Interviewer: The target is a gammaproteobacterial prephenate dehydrogenase, possibly just one domain, and the site is mostly helical. The binder is a nanobody, numbered sequentially.

Target: MSATVSKQLVDNISIILKKSLAADATLADLRKNKQASFEAIFKADAGFKCSANTFQPYVEEVANDLIFWQKTSDQQTLIDTVKKIEKLFTVLANFENSATVTH

Starting binder: EVKLVESGGGLVQPGGSLRLSCAASGGDIRFDEMGWYRQTPGKQRDLVADIFPRGILIYGDSVKGRFTISRDNTKNTVYLQMNSLKPEDTAVYYCARDPLLKITTSVSDVDYWGQGTQVTVSS

This is the structural model for those sequences.
């Protein structure tokens, strides 16, 4: 088990959690104003088990995946967890940029 | 459409070194998962090394400490430095790209593969 990769994942999940709280607050406001209509953050084929219209369930899934990998050392679980983290960073960054740019 | 071209393979003596290159064209790979895989006849394709956009590296158990994956974003190229080569490292080495936004979670379902480069370590 690599302690360095484990620390990297914990640190990344902490950052994602903070960003997702802000994003979910923004989503709530957009939906009150009928400015957001999509049903899910990720499509069904994005590799997440959950499907939700907020970010928090996805962050919880990744945190649970990290715990599972720490217990089992399964290499595929590690790869899948890192992929999910990268996807969350990308979608959160895109969402943040869209929320700050008005055209 | 991204195209991947591997180079740097060849014949080398045991204990030698090779550096593989995977040049990408037709798209920026800075934000992609990039990896090296290898396949010997009659066996499944095995992960050698994987590099993620945020810098996490994953290596196959048999190559840890001997191989190093790296990326040069200015050249849109991924490298595999192979040191202390052994006859069991003999294989076709493939570069692979997963754009993460359009791919399944399975490593076997990677969207883009290069044509492969032969590495032969002969005694």
């Amino acid at each position: 088990m690599s302690a360095t990769v484990s620390k990297q994942l914990v640190d990344n999940i902490s950052i994602i959690l903070k960003k997702s709280l802000a994003a979910d607050a923004t989503l709530a406001d957009l939906r009150k104003n009928k400015q957001a209509s999509f049903e899910a953050i990720f499509k069904a084929d994005a590799g997440f088990k959950c499907s939700a219209n907020t970010f928090q369930p996805y962050v919880e899934e990744v945190a649970n995946d990290l715990i599972f990998w720490q217990k089992t050392s399964d290499q595929q679980t590690l790869i899948d967890t890192v992929k999910k983290i990268e996807k969350l960073f990308t979608v959160l960054a895109n969402f943040e940029n869209s929320a700050t740019v008005t055209h | 459409e991204v195209k991947l071209v591997e180079s740097g393979g060849g014949l080398v003596q045991p204990g030698g070194s090779l550096r593989l290159s995977c040049a990408a064209s037709g798209g920026d790979i800075r934000f992609d998962e990039m990896g090296w895989y290898r396949q010997t006849p009659g066996k499944q394709r095995d992960l050698v090394a994987d590099i993620f956009p945020r810098g996490i590296l994953i290596y196959g158990d048999s190559v840890k400490g001997r191989f190093t994956i790296s990326r040069d974003n200015t050249k849109n190229t991924v490298y595999l430095q192979m040191n202390s080569l052994k006859p069991e490292d003999t294989a076709v080495y493939y570069c692979a790209r997963d754009p993460l936004l359009k791919i399944t979670t399975s490593v076997s379902d990677v969207d883009y593969w290069g044509q492969g480069t032969q590495v032969t370590v002969s005694s």

How do they meet?

Designer: All structures and binding outcomes here are computed, not measured. The binder's CDR2 lies against target L78, I79, V82, E86 and F89, while binder E33 and D98 form salt bridges with target K83.

Interviewer: Does the binder mutation set L101→K/K102→R/V110→I weaken or strengthen binding?

Designer: It strengthens predicted binding and becomes the running best. Within CDR3, R102 gains glancing contact with target D45, A46 and K87, position 101 stops grazing target T90, and 110 still has no steady partner. No single mutation can take the credit.

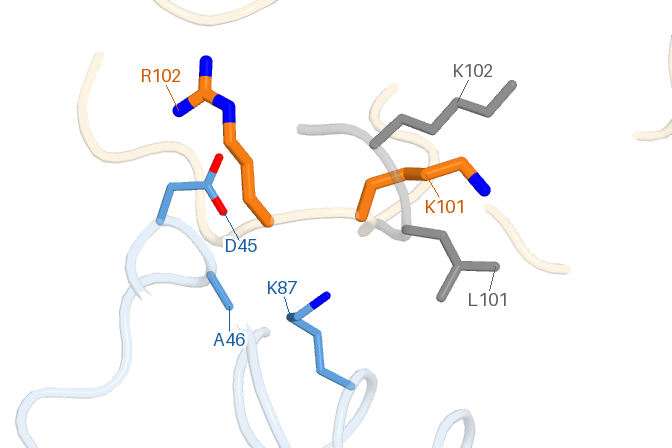
K102→R and L101→K by target D45, A46 and K87, old binder overlaid on the new pose, with old side chains gray, new ones orange and target residues blue. The close-ups each come from a single predicted structure, whose polar contacts are dashed; the text follows the consensus of the predictions, so the two can differ.

Interviewer: What is expected of R102→Q?

Designer: Likely weaker binding. Glutamine rests against target F42 and V91 and makes a backbone hydrogen bond with A46. Those gains don't explain the decline; losing the positive charge near target D45 might.

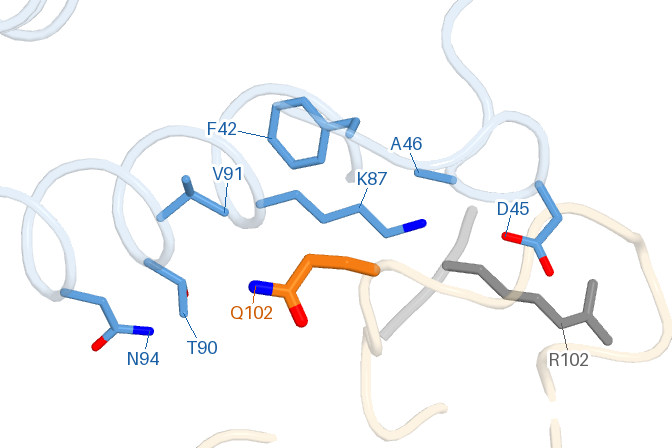
R102→Q among target F42, D45, A46 and V91.

Interviewer: Does R54→S do anything to binding?

Designer: Yes, it greatly weakens predicted binding. In CDR2, R54 has a backbone hydrogen bond to target E86 and lies against E86 and F89. The variant has no reliable pose, perhaps because serine is too short to replace that packing.

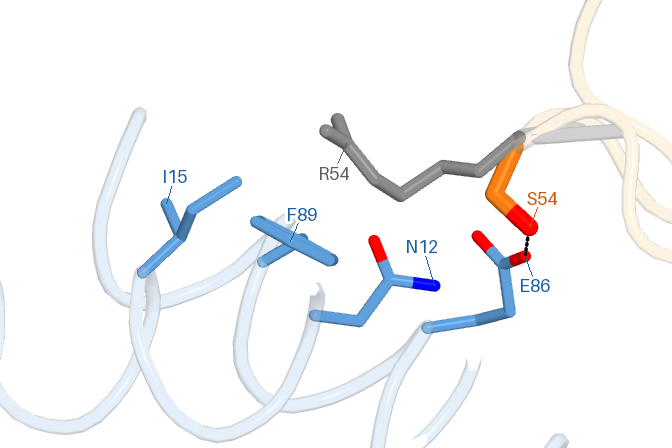
R54→S beside target E86 and F89.

Interviewer: Does E33→Y/I56→Y/L100→D bind less well than the running best?

Designer: Yes, far less well in the prediction, and its placement is uncertain. It removes a salt bridge to target K83, adds bulk by Q8 and V82, and puts an acid where leucine met K83 and E86. Any of these could hurt.

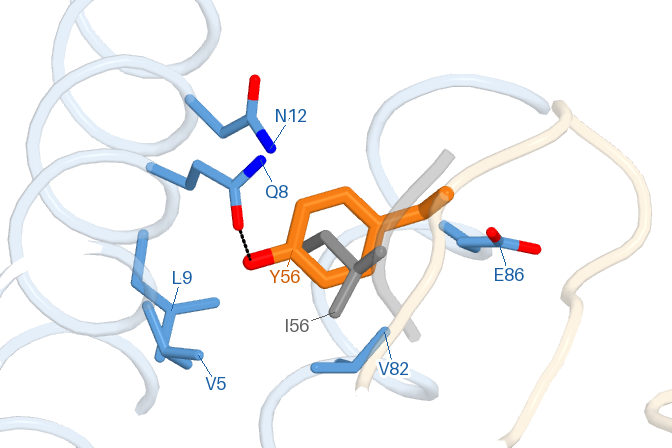
I56→Y near target Q8 and V82.

Interviewer: Can I103→V out-bind the running best?

Designer: Yes, it is predicted to, and it is kept. Isoleucine in this CDR3 position only brushed target A46. Valine bonds to A46 backbone to backbone and nestles among target G47, F48, K83, K84 and K87. Being one carbon smaller may let the loop sit closer.

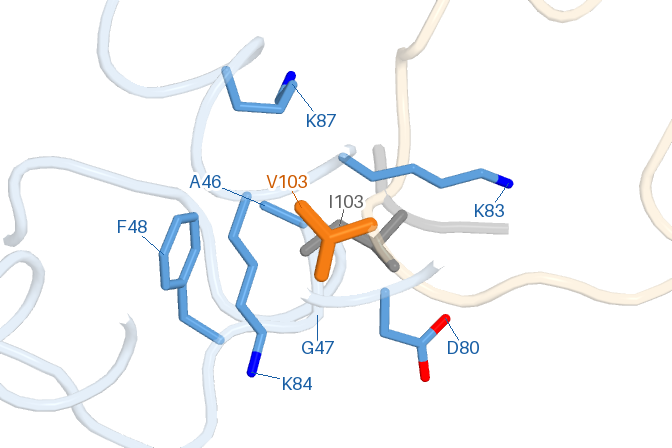
I103→V among target A46, G47, F48, K83, K84 and K87.

Interviewer: If built, would R54→T/P99→T/T105→S beat the running best?

Designer: Probably not; it is expected to fall far short. T54 retains target E86 and F89, and position 99 has no steady contact either way. In CDR3, S105 keeps target I79 and D80 but loses threonine's hydrogen bonds to Q76 and K83. Binder V103 also leaves target F48, suggesting a loosened loop.

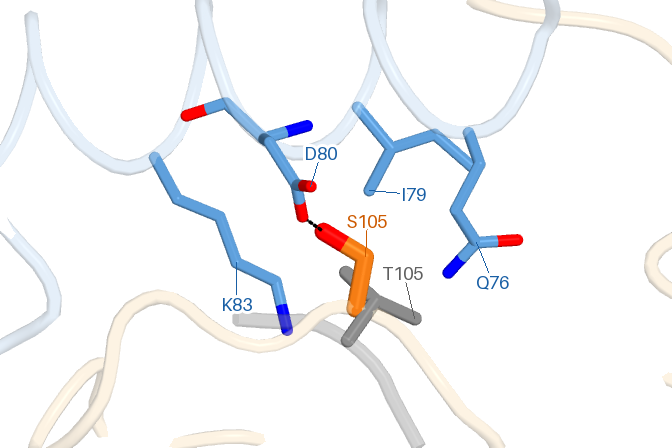
T105→S by target Q76, I79, D80 and K83.

Interviewer: Does D28→A/R54→T/R102→Y weaken or strengthen binding?

Designer: It sharply weakens modelled binding, leaving no trustworthy pose. D28 in CDR1 had no steady partner, so suspicion falls on replacing the arginines, which met target E86 and F89 and skimmed D45, A46 and K83.

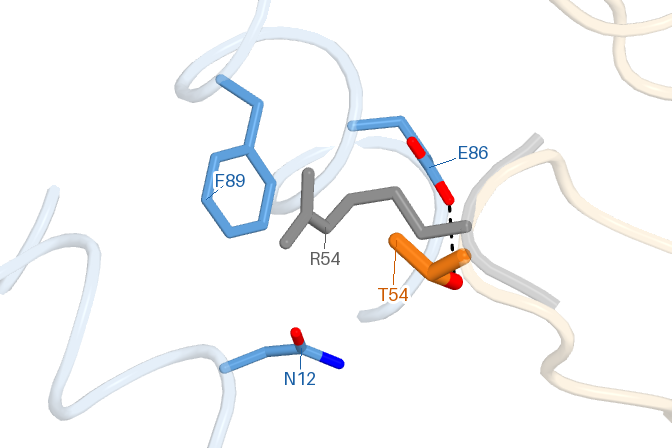
R54→T near target N12, E86 and F89.

Interviewer: What is the expected outcome of I56→H?

Designer: Binding is likely much impaired. This CDR2 isoleucine sat against target Q8 and V82, and the variant cannot be placed reliably. A polar ring probably suits the valine surface less than an aliphatic chain does.

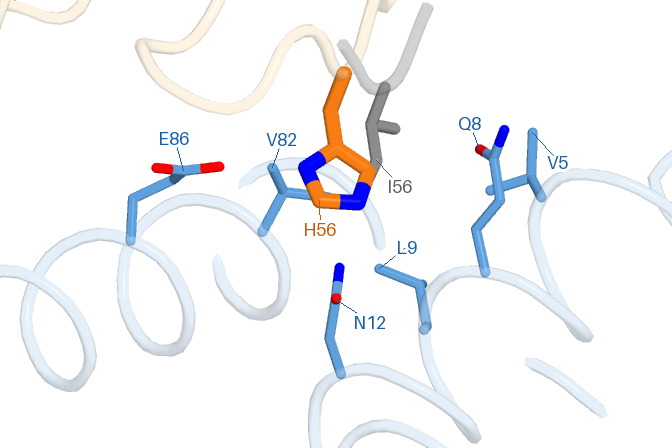
I56→H beside target Q8 and V82.

Interviewer: Does R102→Y alone do anything?

Designer: Yes, predicted binding drops steeply. Tyrosine gives up arginine's light contacts and finds no lasting replacement. Binder L100 loses its backbone bond to target K87, and binder V103 loses target A46 and G47. Framework L47 gains target Q75, apparently too little to compensate.

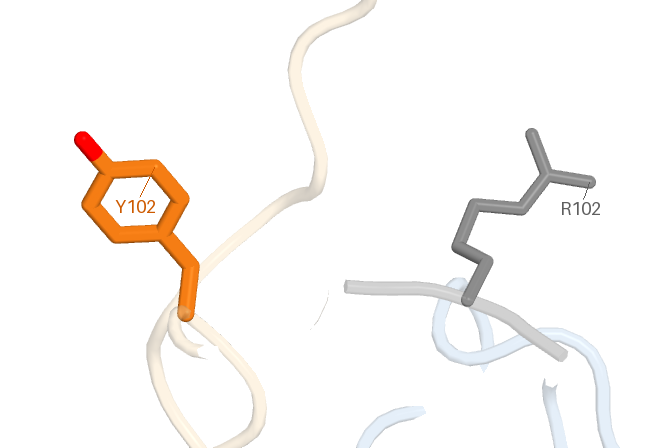
R102→Y, with the old binder overlaid on the new pose.

Interviewer: Does R54→T/T105→S/D109→A bind less well?

Designer: Yes, far less well, as modelled. T54 still meets target E86 and F89, and 109 has no steady contact before or after. But the pose shifts, S105 disengages, and CDR3 loses backbone bonds to target A46 and K87, which may explain the drop.

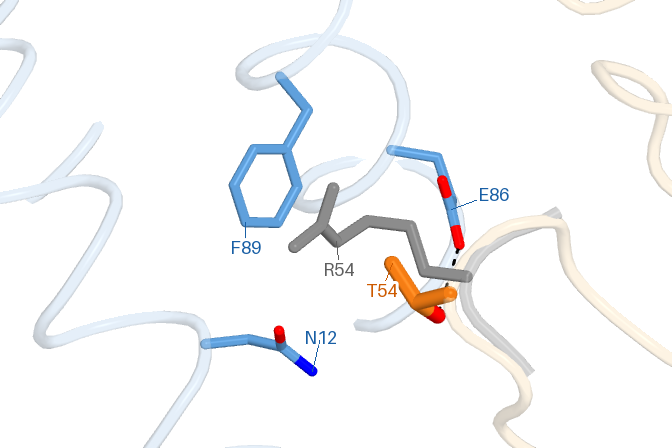
R54→T with target N12, E86 and F89.

Interviewer: Can R54→T/R102→Y/T105→S out-bind the running best?

Designer: No, it is predicted to fall far short, with no dependable pose. Disturbing the packing at target F89 together with the hydrogen bonds around target D80 may be too much, though this trial cannot apportion blame.

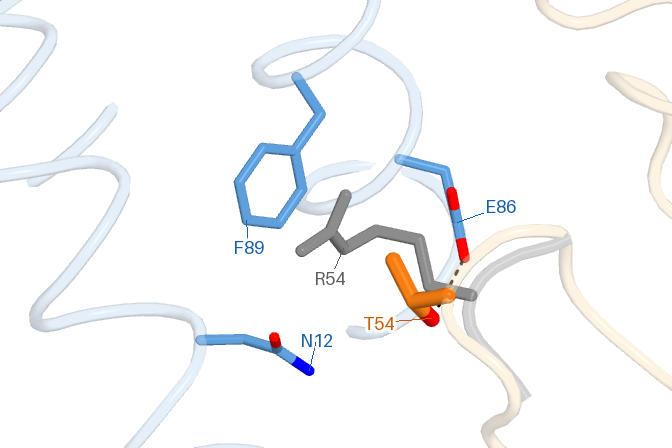
R54→T alongside target N12, E86 and F89.

Interviewer: Would E33→R/R54→N/I56→W, once built, beat the running best?

Designer: Probably not; computed binding is much poorer and the arrangement unresolved. It reverses the charge facing target K83, shortens the side chain on F89 and brings a large ring to V82. Each is a plausible cost.

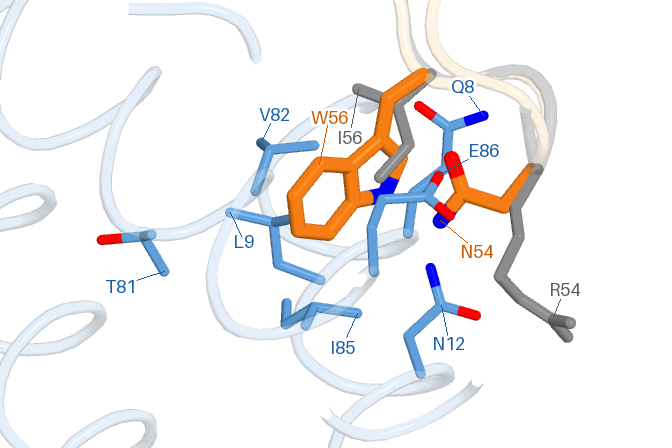
I56→W and R54→N by target Q8, V82 and E86, overlaid on the earlier pose.

Interviewer: Does L57→R weaken or strengthen binding?

Designer: It weakens it in the prediction. Both side chains at this CDR2 position merely graze target V5, yet the pose moves and CDR3 loses backbone bonds to target A46 and K87. The local contacts don't explain why.

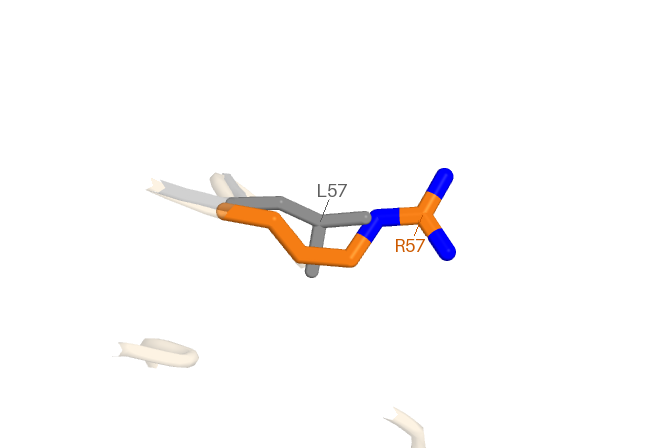
L57→R in the binder.

Interviewer: What should we expect from I58→M/L100→D/V103→Y?

Designer: Likely far weaker binding, and no convincing pose emerges. Methionine alters the side chain on target L78 and I79, aspartate may repel target E86, and tyrosine may overfill valine's niche by target G47 and F48.

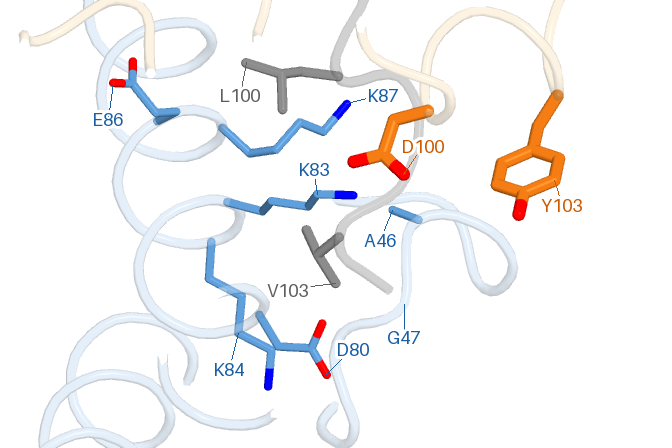
V103→Y and L100→D by target A46, G47, K83 and E86, overlaid on the earlier pose.

Interviewer: Does I58→F affect binding at all?

Designer: Yes, it is predicted to weaken it severely. Isoleucine here in CDR2 fits against target L78 and I79, whereas the variant finds no clear placement. Phenylalanine is also hydrophobic, so size or shape is the likely problem.

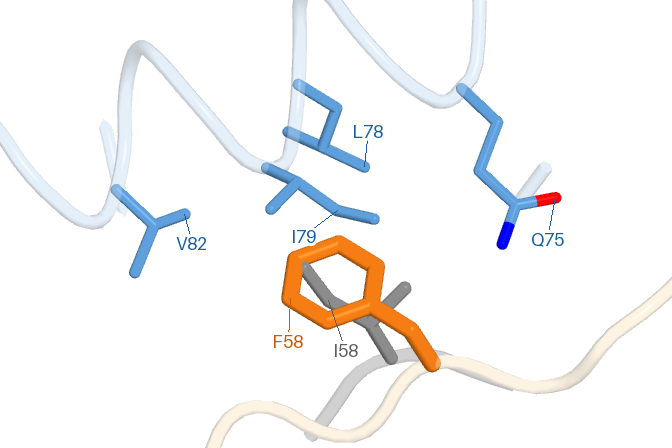
I58→F near target L78 and I79.

Interviewer: Does E33→R/R102→Y/T105→S bind less well than the running best?

Designer: No, it is predicted to bind better, and all three mutations carry forward. Y102 lies against target D45 and A46, with a backbone bond to K83, while S105 retains only faint contacts. R33 in CDR1 trades a salt bridge for a like charge near target K83, but binder D109 now pairs with that lysine, and binder T104 reaches target G47. Since R102→Y alone fared badly, the benefit seems to depend on the combination.

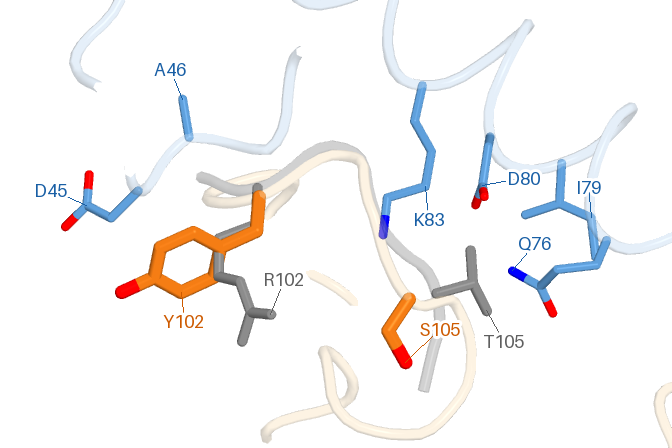
T105→S and R102→Y by target D45, A46, Q76, D80 and K83.

Interviewer: Can L57→I out-bind this running best?

Designer: No, the prediction is about a tie, so leucine stays. Either residue just brushes target V5. Binder Y59 loses its backbone bond to target Q75, and binder Y102 its packing against target A46, at no evident cost.

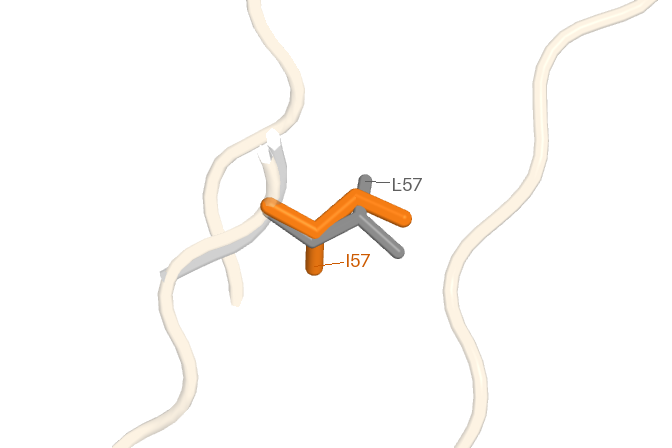
L57→I in the binder.

Interviewer: If I58→L/Y102→K/S105→T were built, would it win?

Designer: Probably not; weaker binding is expected. L58 keeps target L78 and I79 and adds V5, and T105 gains a backbone bond to target Q76. K102 keeps the bond to target K83 but loses the ring's packing on D45 and A46, and binder Y59 loses its bond to target Q75. The losses may outweigh the gains.

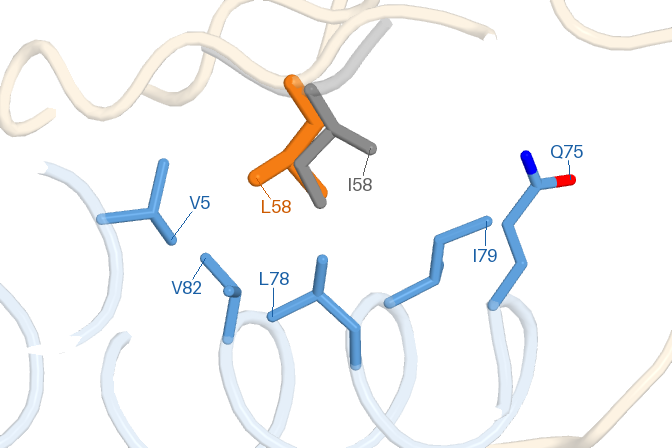
I58→L among target V5, Q75, L78 and I79.

Interviewer: Which design is best overall?

Designer: The one carrying E33→R/L101→K/K102→Y/I103→V/T105→S/V110→I. It is predicted to bind far better than the start, with a confidently modelled interface.

Final binder: EVKLVESGGGLVQPGGSLRLSCAASGGDIRFDRMGWYRQTPGKQRDLVADIFPRGILIYGDSVKGRFTISRDNTKNTVYLQMNSLKPEDTAVYYCARDPLKYVTSSVSDIDYWGQGTQVTVSS

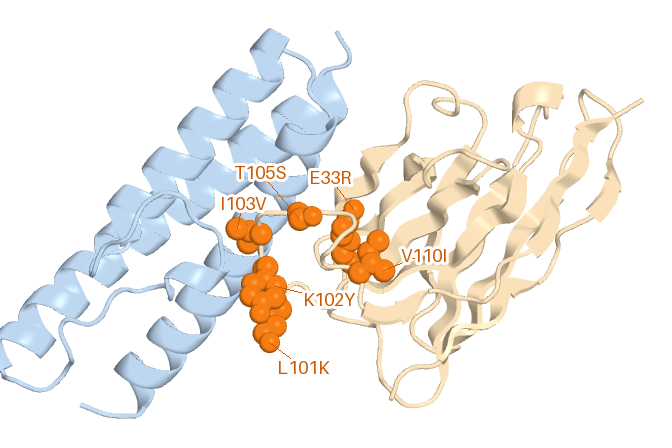
The final complex, target pale blue and binder pale orange, with side chains that differ from the start as orange spheres.

Interviewer: What does this target want from a binder?

Designer: In CDR2, the predictions favor aliphatic I56 and I58 against target V82, L78 and I79, and a long R54 over target E86 and F89. Binder F52 and P53 also cover target E86, though neither was varied.

In CDR3, they favor L100 against target K83 and E86, a small V103 beside the target's A46 to F48 stretch, and backbone bonds to target A46 and K87. Binder D98 and D109 give target K83 acidic partners. Tyrosine at 102 is favored only alongside both R33 and S105.

They argue against rings at binder 56 or 58, shorter residues at 54, arginine at 57 and glutamine at 102. Aspartate at 100 and tyrosine at 103 also look unfavorable, though both appeared only with other mutations.